# Fitting a minibinder to a response regulatory domain

An arginine sits in a loop of our target, just past a proline, offering a binder both a long flank to lean on and a charged tip that donates hydrogen bonds. Nearby lies a helix that mixes hydrophobic and acidic side chains. The target is a response regulatory domain-containing protein from Thalassobaculum, possibly just one domain of it.

Target sequence: MGPRTALVADDCALTREVHADLLRSIGLAVTAVGSGNAAAEAVRRAIAAHRRVYDLTLLDFDMADGDGLSSARQIRSAQAGLWAAPLLCVTGHRLDRVEPACFAAGFDAVLSKPFRLETVARWLRNPAVG

Starting minibinder, 74 residues: NEEQKERDEREWQAIKPFLLPTIKQLAALTGQEGILGQVEGFVADPEVPATEKALYLTLVIRRLARRYEKMLAA

Structure prediction before any mutation:
Amino acid sequence: MGPRTALVADDCALTREVHADLLRSIGLAVTAVGSGNAAAEAVRRAIAAHRRVYDLTLLDFDMADGDGLSSARQIRSAQAGLWAAPLLCVTGHRLDRVEPACFAAGFDAVLSKPFRLETVARWLRNPAVG
Amino acid sequence: NEEQKERDEREWQAIKPFLLPTIKQLAALTGQEGILGQVEGFVADPEVPATEKALYLTLVIRRLARRYEKMLAA
């Protein structure tokens, strides 16, 4: 049984590394990238190689090279017709300030930075219908 | 399960006085003070289990310590 996969995007290297480590601690195989455009490219690359979509994608809201909203739109477009795996936004901003834009871009939820492991585990157990 | 939560809280309270100052010191030494707001917010959040707080702080320390080691080797 192969591990479930996660994609993490955050332009702060320390935060990116810690978030990846948190996901690895619950058994995920993690790909970590430094921008929203790199995240979208990772998804396109995974699909083009006839690989499964990531079981979970976590995107920072603010990123200099392709922000979280733009990245989410690209990812949802690339996944059109495939399983709509959980796509979660993590942010240091107040959640109520960013949630409307995040949901409009295709995020399933908006989480505080750093995220809670139990919240992510719930999404892995009960992903949106794909 | 409640007995385990109580043990986890006791262990957290015992290690917290070592983990938080260590992170603050390493963050200053490595120029990574930007992480401290996230750390403080997570530790203060009553919805976060003690075991998750301890894990998160340990991971932050590990990554900060590695950065510091690289600085000393350069």
């Amino acid at each position: 049984m192969g591990p479930r996969t996660a994609l993490v995007a955050d332009d702060c290297a320390l935060t990116r590394e810690v978030h990846a480590d948190l996901l690895r601690s619950i058994g995920l195989a993690v790909t970590a990238v430094g921008s929203g455009n790199a995240a979208a490219e990772a998804v396109r690359r995974a699909i083009a190689a006839h690989r499964r979509v990531y079981d979970l994608t976590l995107l920072d809201f603010d990123m200099a090279d392709g922000d979280g909203l733009s990245s989410a739109r690209q990812i949802r477009s690339a996944q059109a017709g495939l399983w709509a795996a959980p796509l979660l936004c993590v942010t240091g901003h107040r959640l109520d300030r960013v949630e409307p834009a995040c949901f409009a871009a295709g995020f399933d939820a908006v989480l505080s930075k750093p995220f809670r492991l139990e919240t992510v585990a719930r999404w892995l157990r009960n992903p949106a219908v794909g | 399960n409640e007995e385990q939560k109580e043990r986890d809280e006791r262990e957290w309270q015992a290690i917290k006085p070592f983990l938080l100052p260590t992170i603050k010191q390493l963050a200053a030494l490595t120029g990574q003070e930007g992480i401290l707001g996230q750390v403080e917010g997570f530790v203060a959040d009553p919805e976060v289990p003690a075991t998750e707080k301890a894990l998160y702080l340990t991971l932050v320390i590990r990554r900060l310590a590695r950065r510091y080691e690289k600085m000393l080797a350069a």

Every structure and outcome here is computed, and none comes from an experiment.

That arginine is the target's R116. The binder's second helix and the loop after it reach toward this region, while its third helix lies along target residues L14, E17, V18, D21 and L22. All substitutions are in the binder. Each mutant is built from and compared with the reference, the best design so far, and is set aside unless it improves on it.

## 1. Positions 35, 52 and 62

What happens with I35->V + E52->M + R62->L? A large predicted loss, with no reliable placement of the binder. In the reference, I35 touches target L14, E52 hydrogen-bonds to the backbone of target L117, and R62 forms a salt bridge with target D21. Methionine and leucine cannot replace those polar links, though we cannot blame any one substitution.

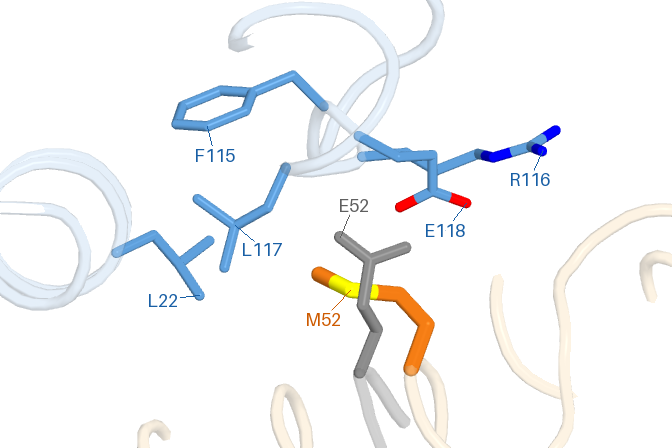
E52->M, with the old side chain gray, the new one orange, and target L22, F115, R116, L117 and E118 blue. In every panel, a dashed line is a polar contact in that particular model; the description keeps to bonds found in a majority of the models.

## 2. Positions 32, 63 and 67

How does Q32->V + R63->N + R67->F fare? The prediction is essentially unchanged, so the reference stays. V32 only grazes target L14, N63 replaces a salt bridge to target D21 with a hydrogen bond, and F67 gives up a salt bridge to target E17 while adding contact with A13. These changes may be individually mild, or may cancel.

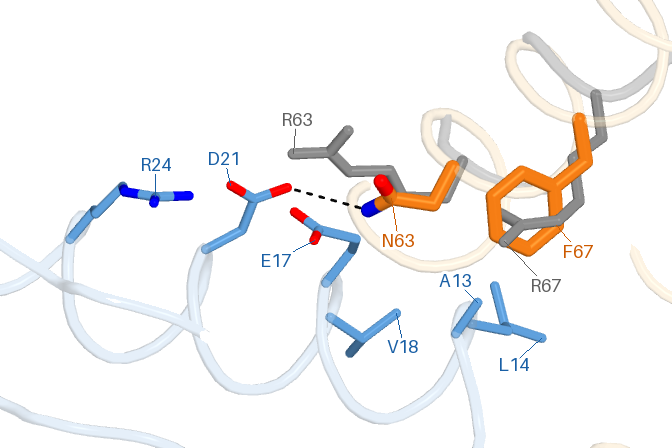
R63->N + R67->F beside target A13, L14, E17 and D21.

## 3. Positions 42 and 52

What about F42->L + E52->Y? This is a predicted loss. L42 keeps target P114 but lets go of R116. Y52 hydrogen-bonds to the target backbone at F115 instead of L117, and the binder shifts. New contacts, including binder Q38 with target T15, apparently fail to compensate.

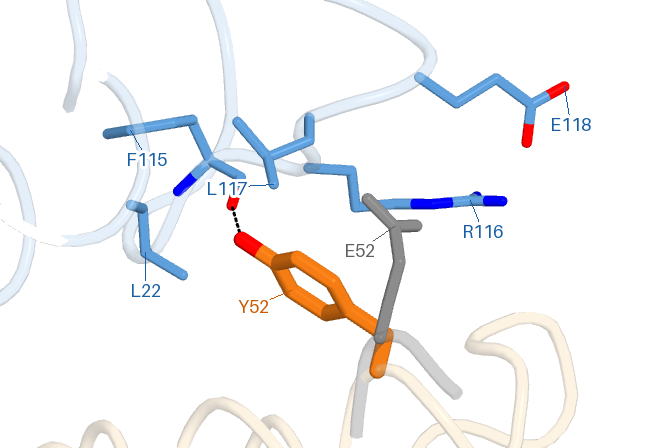
E52->Y among target L22, F115, R116 and L117.

## 4. Position 67

What does R67->H do alone? It brings a large predicted gain, and H67 enters the reference. On the third helix, R67 rests against target L14 and forms a salt bridge with E17; histidine hydrogen-bonds to that glutamate instead. Perhaps a shorter, less flexible side chain holds this partner at less cost, but the contacts alone do not explain so large an effect.

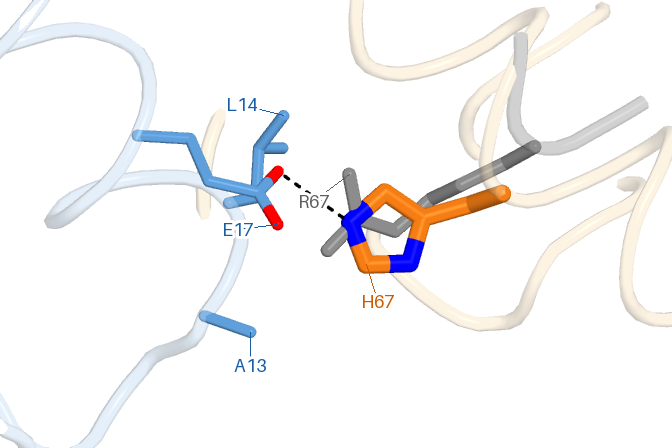
R67->H beside target A13, L14 and E17.

## 5. Positions 55 and 63

Where does L55->S + R63->W take us? To a large predicted loss. L55 covers target L22, and R63 pairs with target D21, but the mutant sits differently and neither replacement keeps a lasting contact. Lost hydrophobic cover, lost charge pairing and tryptophan's bulk are all plausible causes.

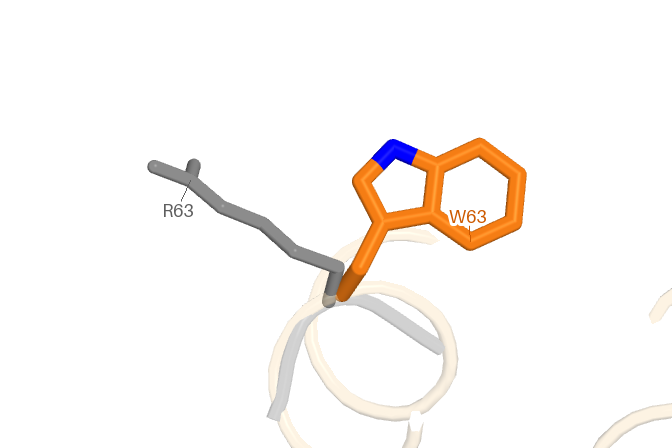
R63->W, with the old binder overlaid on the new pose and no target residue near enough to draw.

## 6. Positions 35, 42 and 63

What would you expect from I35->V + F42->A + R63->K? The predicted loss is large, and no dependable pose emerges. The original residues meet target L14, P114 and D21, respectively. Lysine keeps the charge, but it offers fewer hydrogen bonds, and two hydrophobic side chains shrink at the same time.

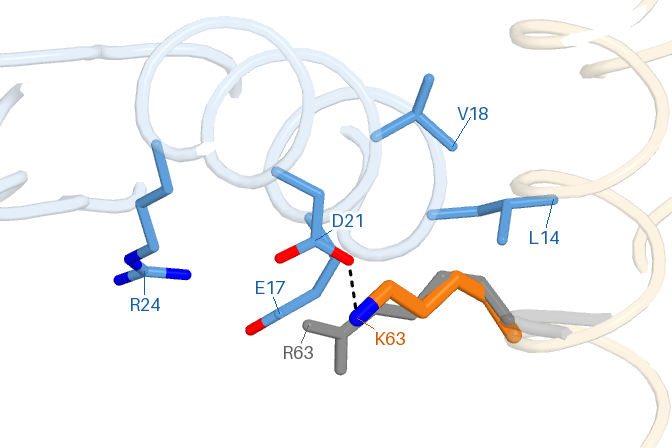
R63->K near target E17, V18, D21 and R24.

## 7. Positions 42 and 63

And two tyrosines, F42->Y + R63->Y? Together they give a large predicted loss. Y42 still lies against target P114. Y63 leaves target V18 and D21 for A13 and L14, and binder H67 loses its hydrogen bond to target E17. The visible disruption centres on position 63, though this mutant cannot separate the two substitutions.

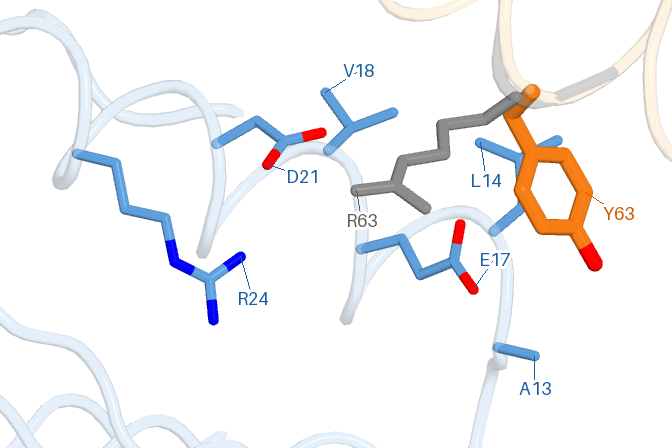
R63->Y with target A13, L14, E17, V18 and D21.

## 8. Position 63

What, then, of R63->Y by itself? It is a predicted loss, though a smaller one. The same links to target D21 and E17 disappear, and a new salt bridge from binder R66 to E17 does not appear to make up for them. The comparison suggests that Y42 adds a cost of its own in the double mutant.

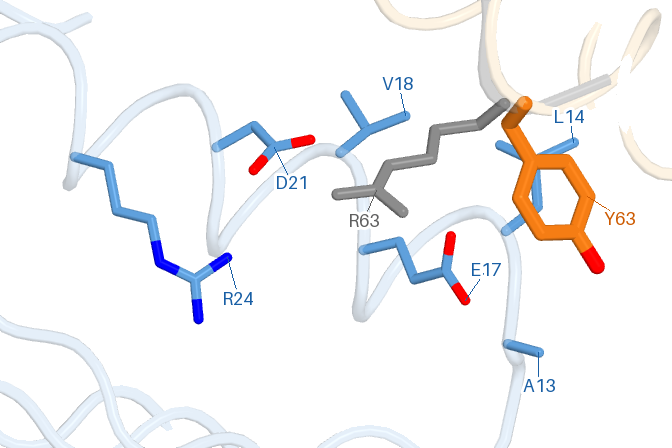
R63->Y as a single substitution, beside target A13, L14, E17 and D21.

## 9. Positions 56 and 64

How does the design respond to Y56->N + L64->F? With a large predicted loss. Y56 spans target V18 and P114, linking helix and loop, while L64 touches target L14. The mutant adopts another pose in which neither new residue stays in contact. Asparagine may be too small to span the gap, or phenylalanine too bulky for its place.

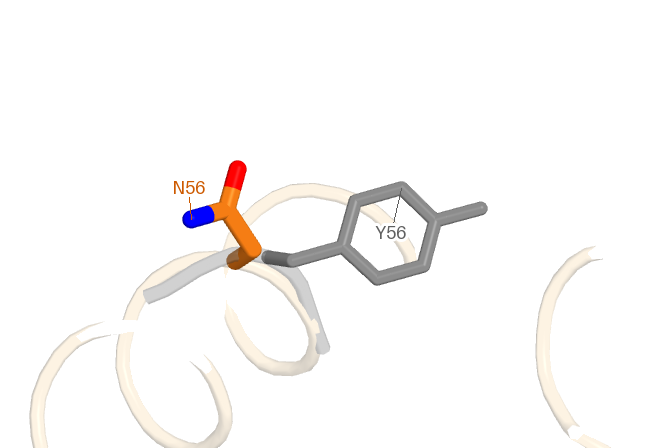
Y56->N, with the old binder superimposed on the new pose and no target residue within drawing range.

## 10. Position 42

Does F42->I make a difference? Yes, a large predicted loss. The second helix's F42 lies against target P114, and with isoleucine the binder has no trustworthy placement. Aromatic faces pack well on proline rings, so flat shape probably matters as well as hydrophobicity. The tyrosine mutant hints that even an added hydroxyl is unwelcome.

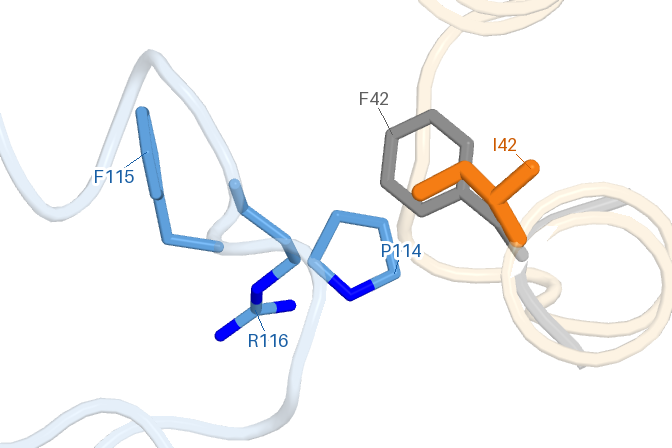
F42->I beside target P114, F115 and R116.

## 11. Position 32

What follows from Q32->D? A large loss is predicted. Aspartate touches target L14 just as glutamine does, yet binder H67 no longer hydrogen-bonds to target E17. One reading is that a negative charge near this acidic helix disturbs the neighbouring contacts.

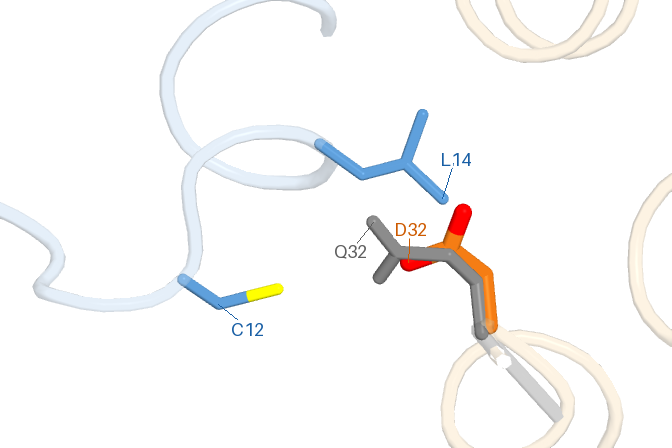
Q32->D next to target C12 and L14.

## 12. Positions 38 and 60

How about Q38->S + V60->Y? The pair produces a large predicted loss and leaves the pose uncertain. In the reference, Q38 leans on target K113 and V60 on target V18. Serine may fall short of its partner, while tyrosine may crowd a space suited to valine.

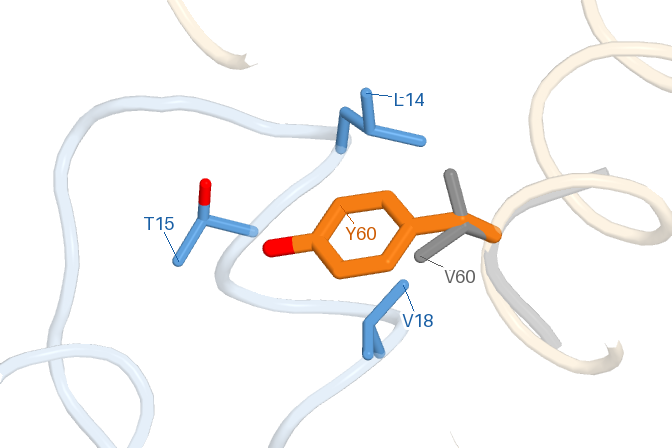
V60->Y near target L14, T15 and V18.

## 13. Positions 48 and 56

What do you make of V48->I + Y56->F? It brings a large predicted loss, without a convincing complex. V48 normally touches target R116, and Y56 meets target V18 and P114. The tyrosine shows no hydrogen bond to the target, so the contacts leave this sensitivity unexplained.

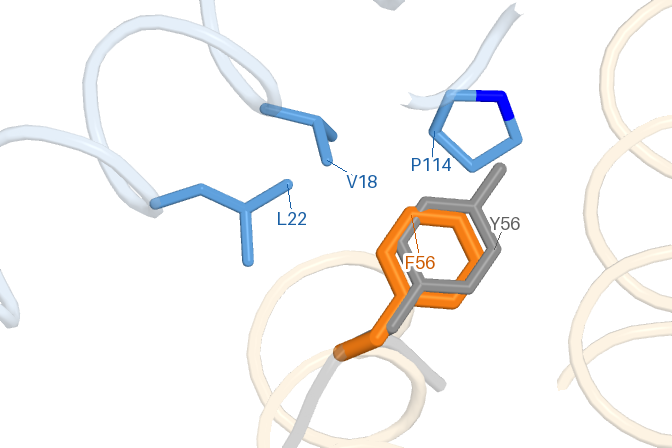
Y56->F with target V18, L22 and P114.

## 14. Positions 42, 48 and 55

Where does F42->W + V48->L + L55->H land? At a large predicted loss. The binder settles differently, and these positions lose their respective holds on target P114, R116 and L22. Extra bulk by the target's loop, or polarity against its leucine, could be responsible.

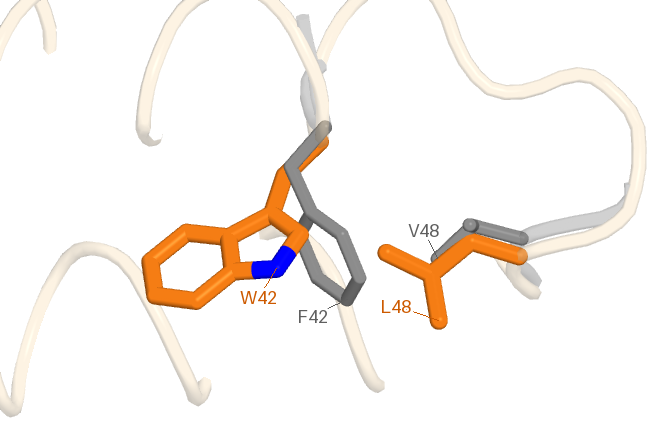
F42->W + V48->L, with the old binder placed over the new pose and no target residue close enough to show.

## 15. Positions 18 and 32

What comes of F18->K + Q32->N? A predicted gain, and both substitutions join the reference. Binder position 18, in the first helix, has no persistent target contact before or after. N32 keeps touching target L14, which binder H67 now touches too. The shorter neutral amide may help this region settle, but an indirect effect of the lysine is also possible.

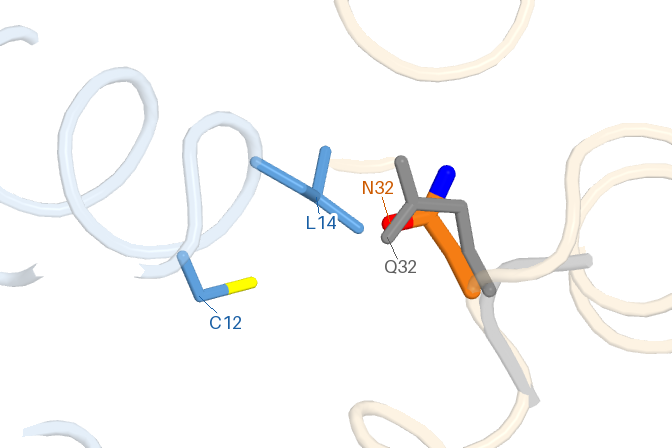
Q32->N next to target C12 and L14.

## 16. Positions 28, 40 and 48

How does A28->P + E40->D + V48->A compare? We see a predicted gain, and all three carry forward. Positions 28 and 40 make no sustained contact in either form. In the binder's loop, A48 still meets target R116, and P49 now reaches target E118. Binder E52 adds contact with R116 and a hydrogen bond to the backbone of E118. Alanine may let the loop approach more closely, although the credit cannot be divided.

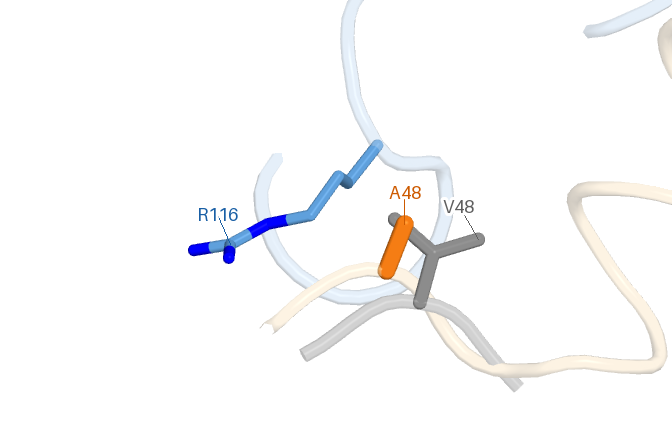
V48->A beside target R116.

## 17. Positions 48 and 59

And A48->G + L59->I? The result is a predicted loss. G48 scarcely reaches target R116, while I59 adds target V18 to its contacts with D21 and L22. Binder F42 and D45 make new contacts with R116, but binder E47 loses its backbone hydrogen bond there, and the recent links to target E118 vanish. Glycine may loosen the loop, though isoleucine could contribute.

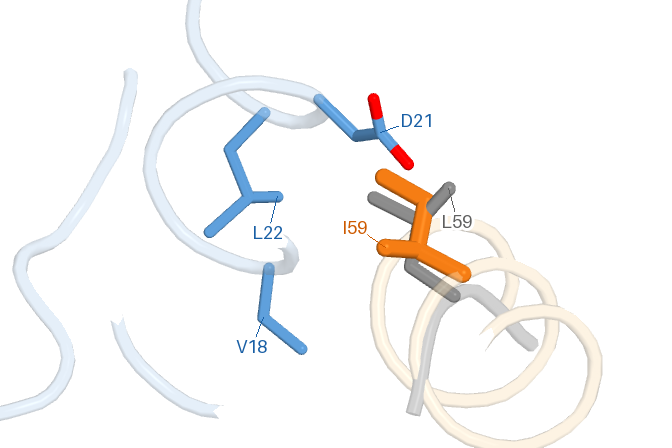
L59->I among target V18, D21 and L22.

## What this target wants

The best design is mutant 16, a large predicted gain over the start, with a confidently modelled interface. It carries F18->K + A28->P + Q32->N + E40->D + V48->A + R67->H.

Final sequence: NEEQKERDEREWQAIKPKLLPTIKQLAPLTGNEGILGQVDGFVADPEAPATEKALYLTLVIRRLARHYEKMLAA

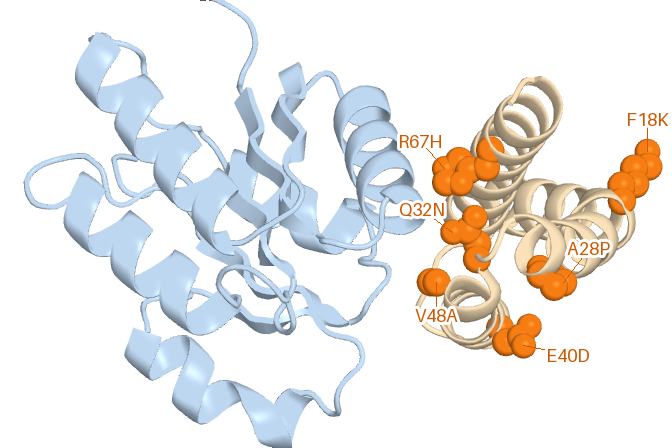
The final complex, with the target pale blue, the binder pale orange, and side chains that differ from the start as orange spheres.

Along the target's helix, the predictions favor hydrophobic cover: binder I35 and L64 on L14, V60 on V18, and L55 and L59 on L22, with Y56 reaching across to P114. Support for these comes from contacts and combined substitutions. The helix's acidic residues suit polar partners, with binder H67 hydrogen-bonding to E17 and binder R63 pairing with D21. A neutral amide suits binder position 32.

At the target's loop, the predictions favor phenylalanine at binder position 42 against P114, a small alanine at 48 against R116, and hydrogen bonds from the binder's E47 backbone and E52 side chain.

The clearest things to avoid, each tested alone, are isoleucine at 42, aspartate at 32 and tyrosine at 63. More tentatively, the predictions disfavor glycine or extra bulk at 48, polar residues at 55, a large ring at 60, and replacing E52 or Y56.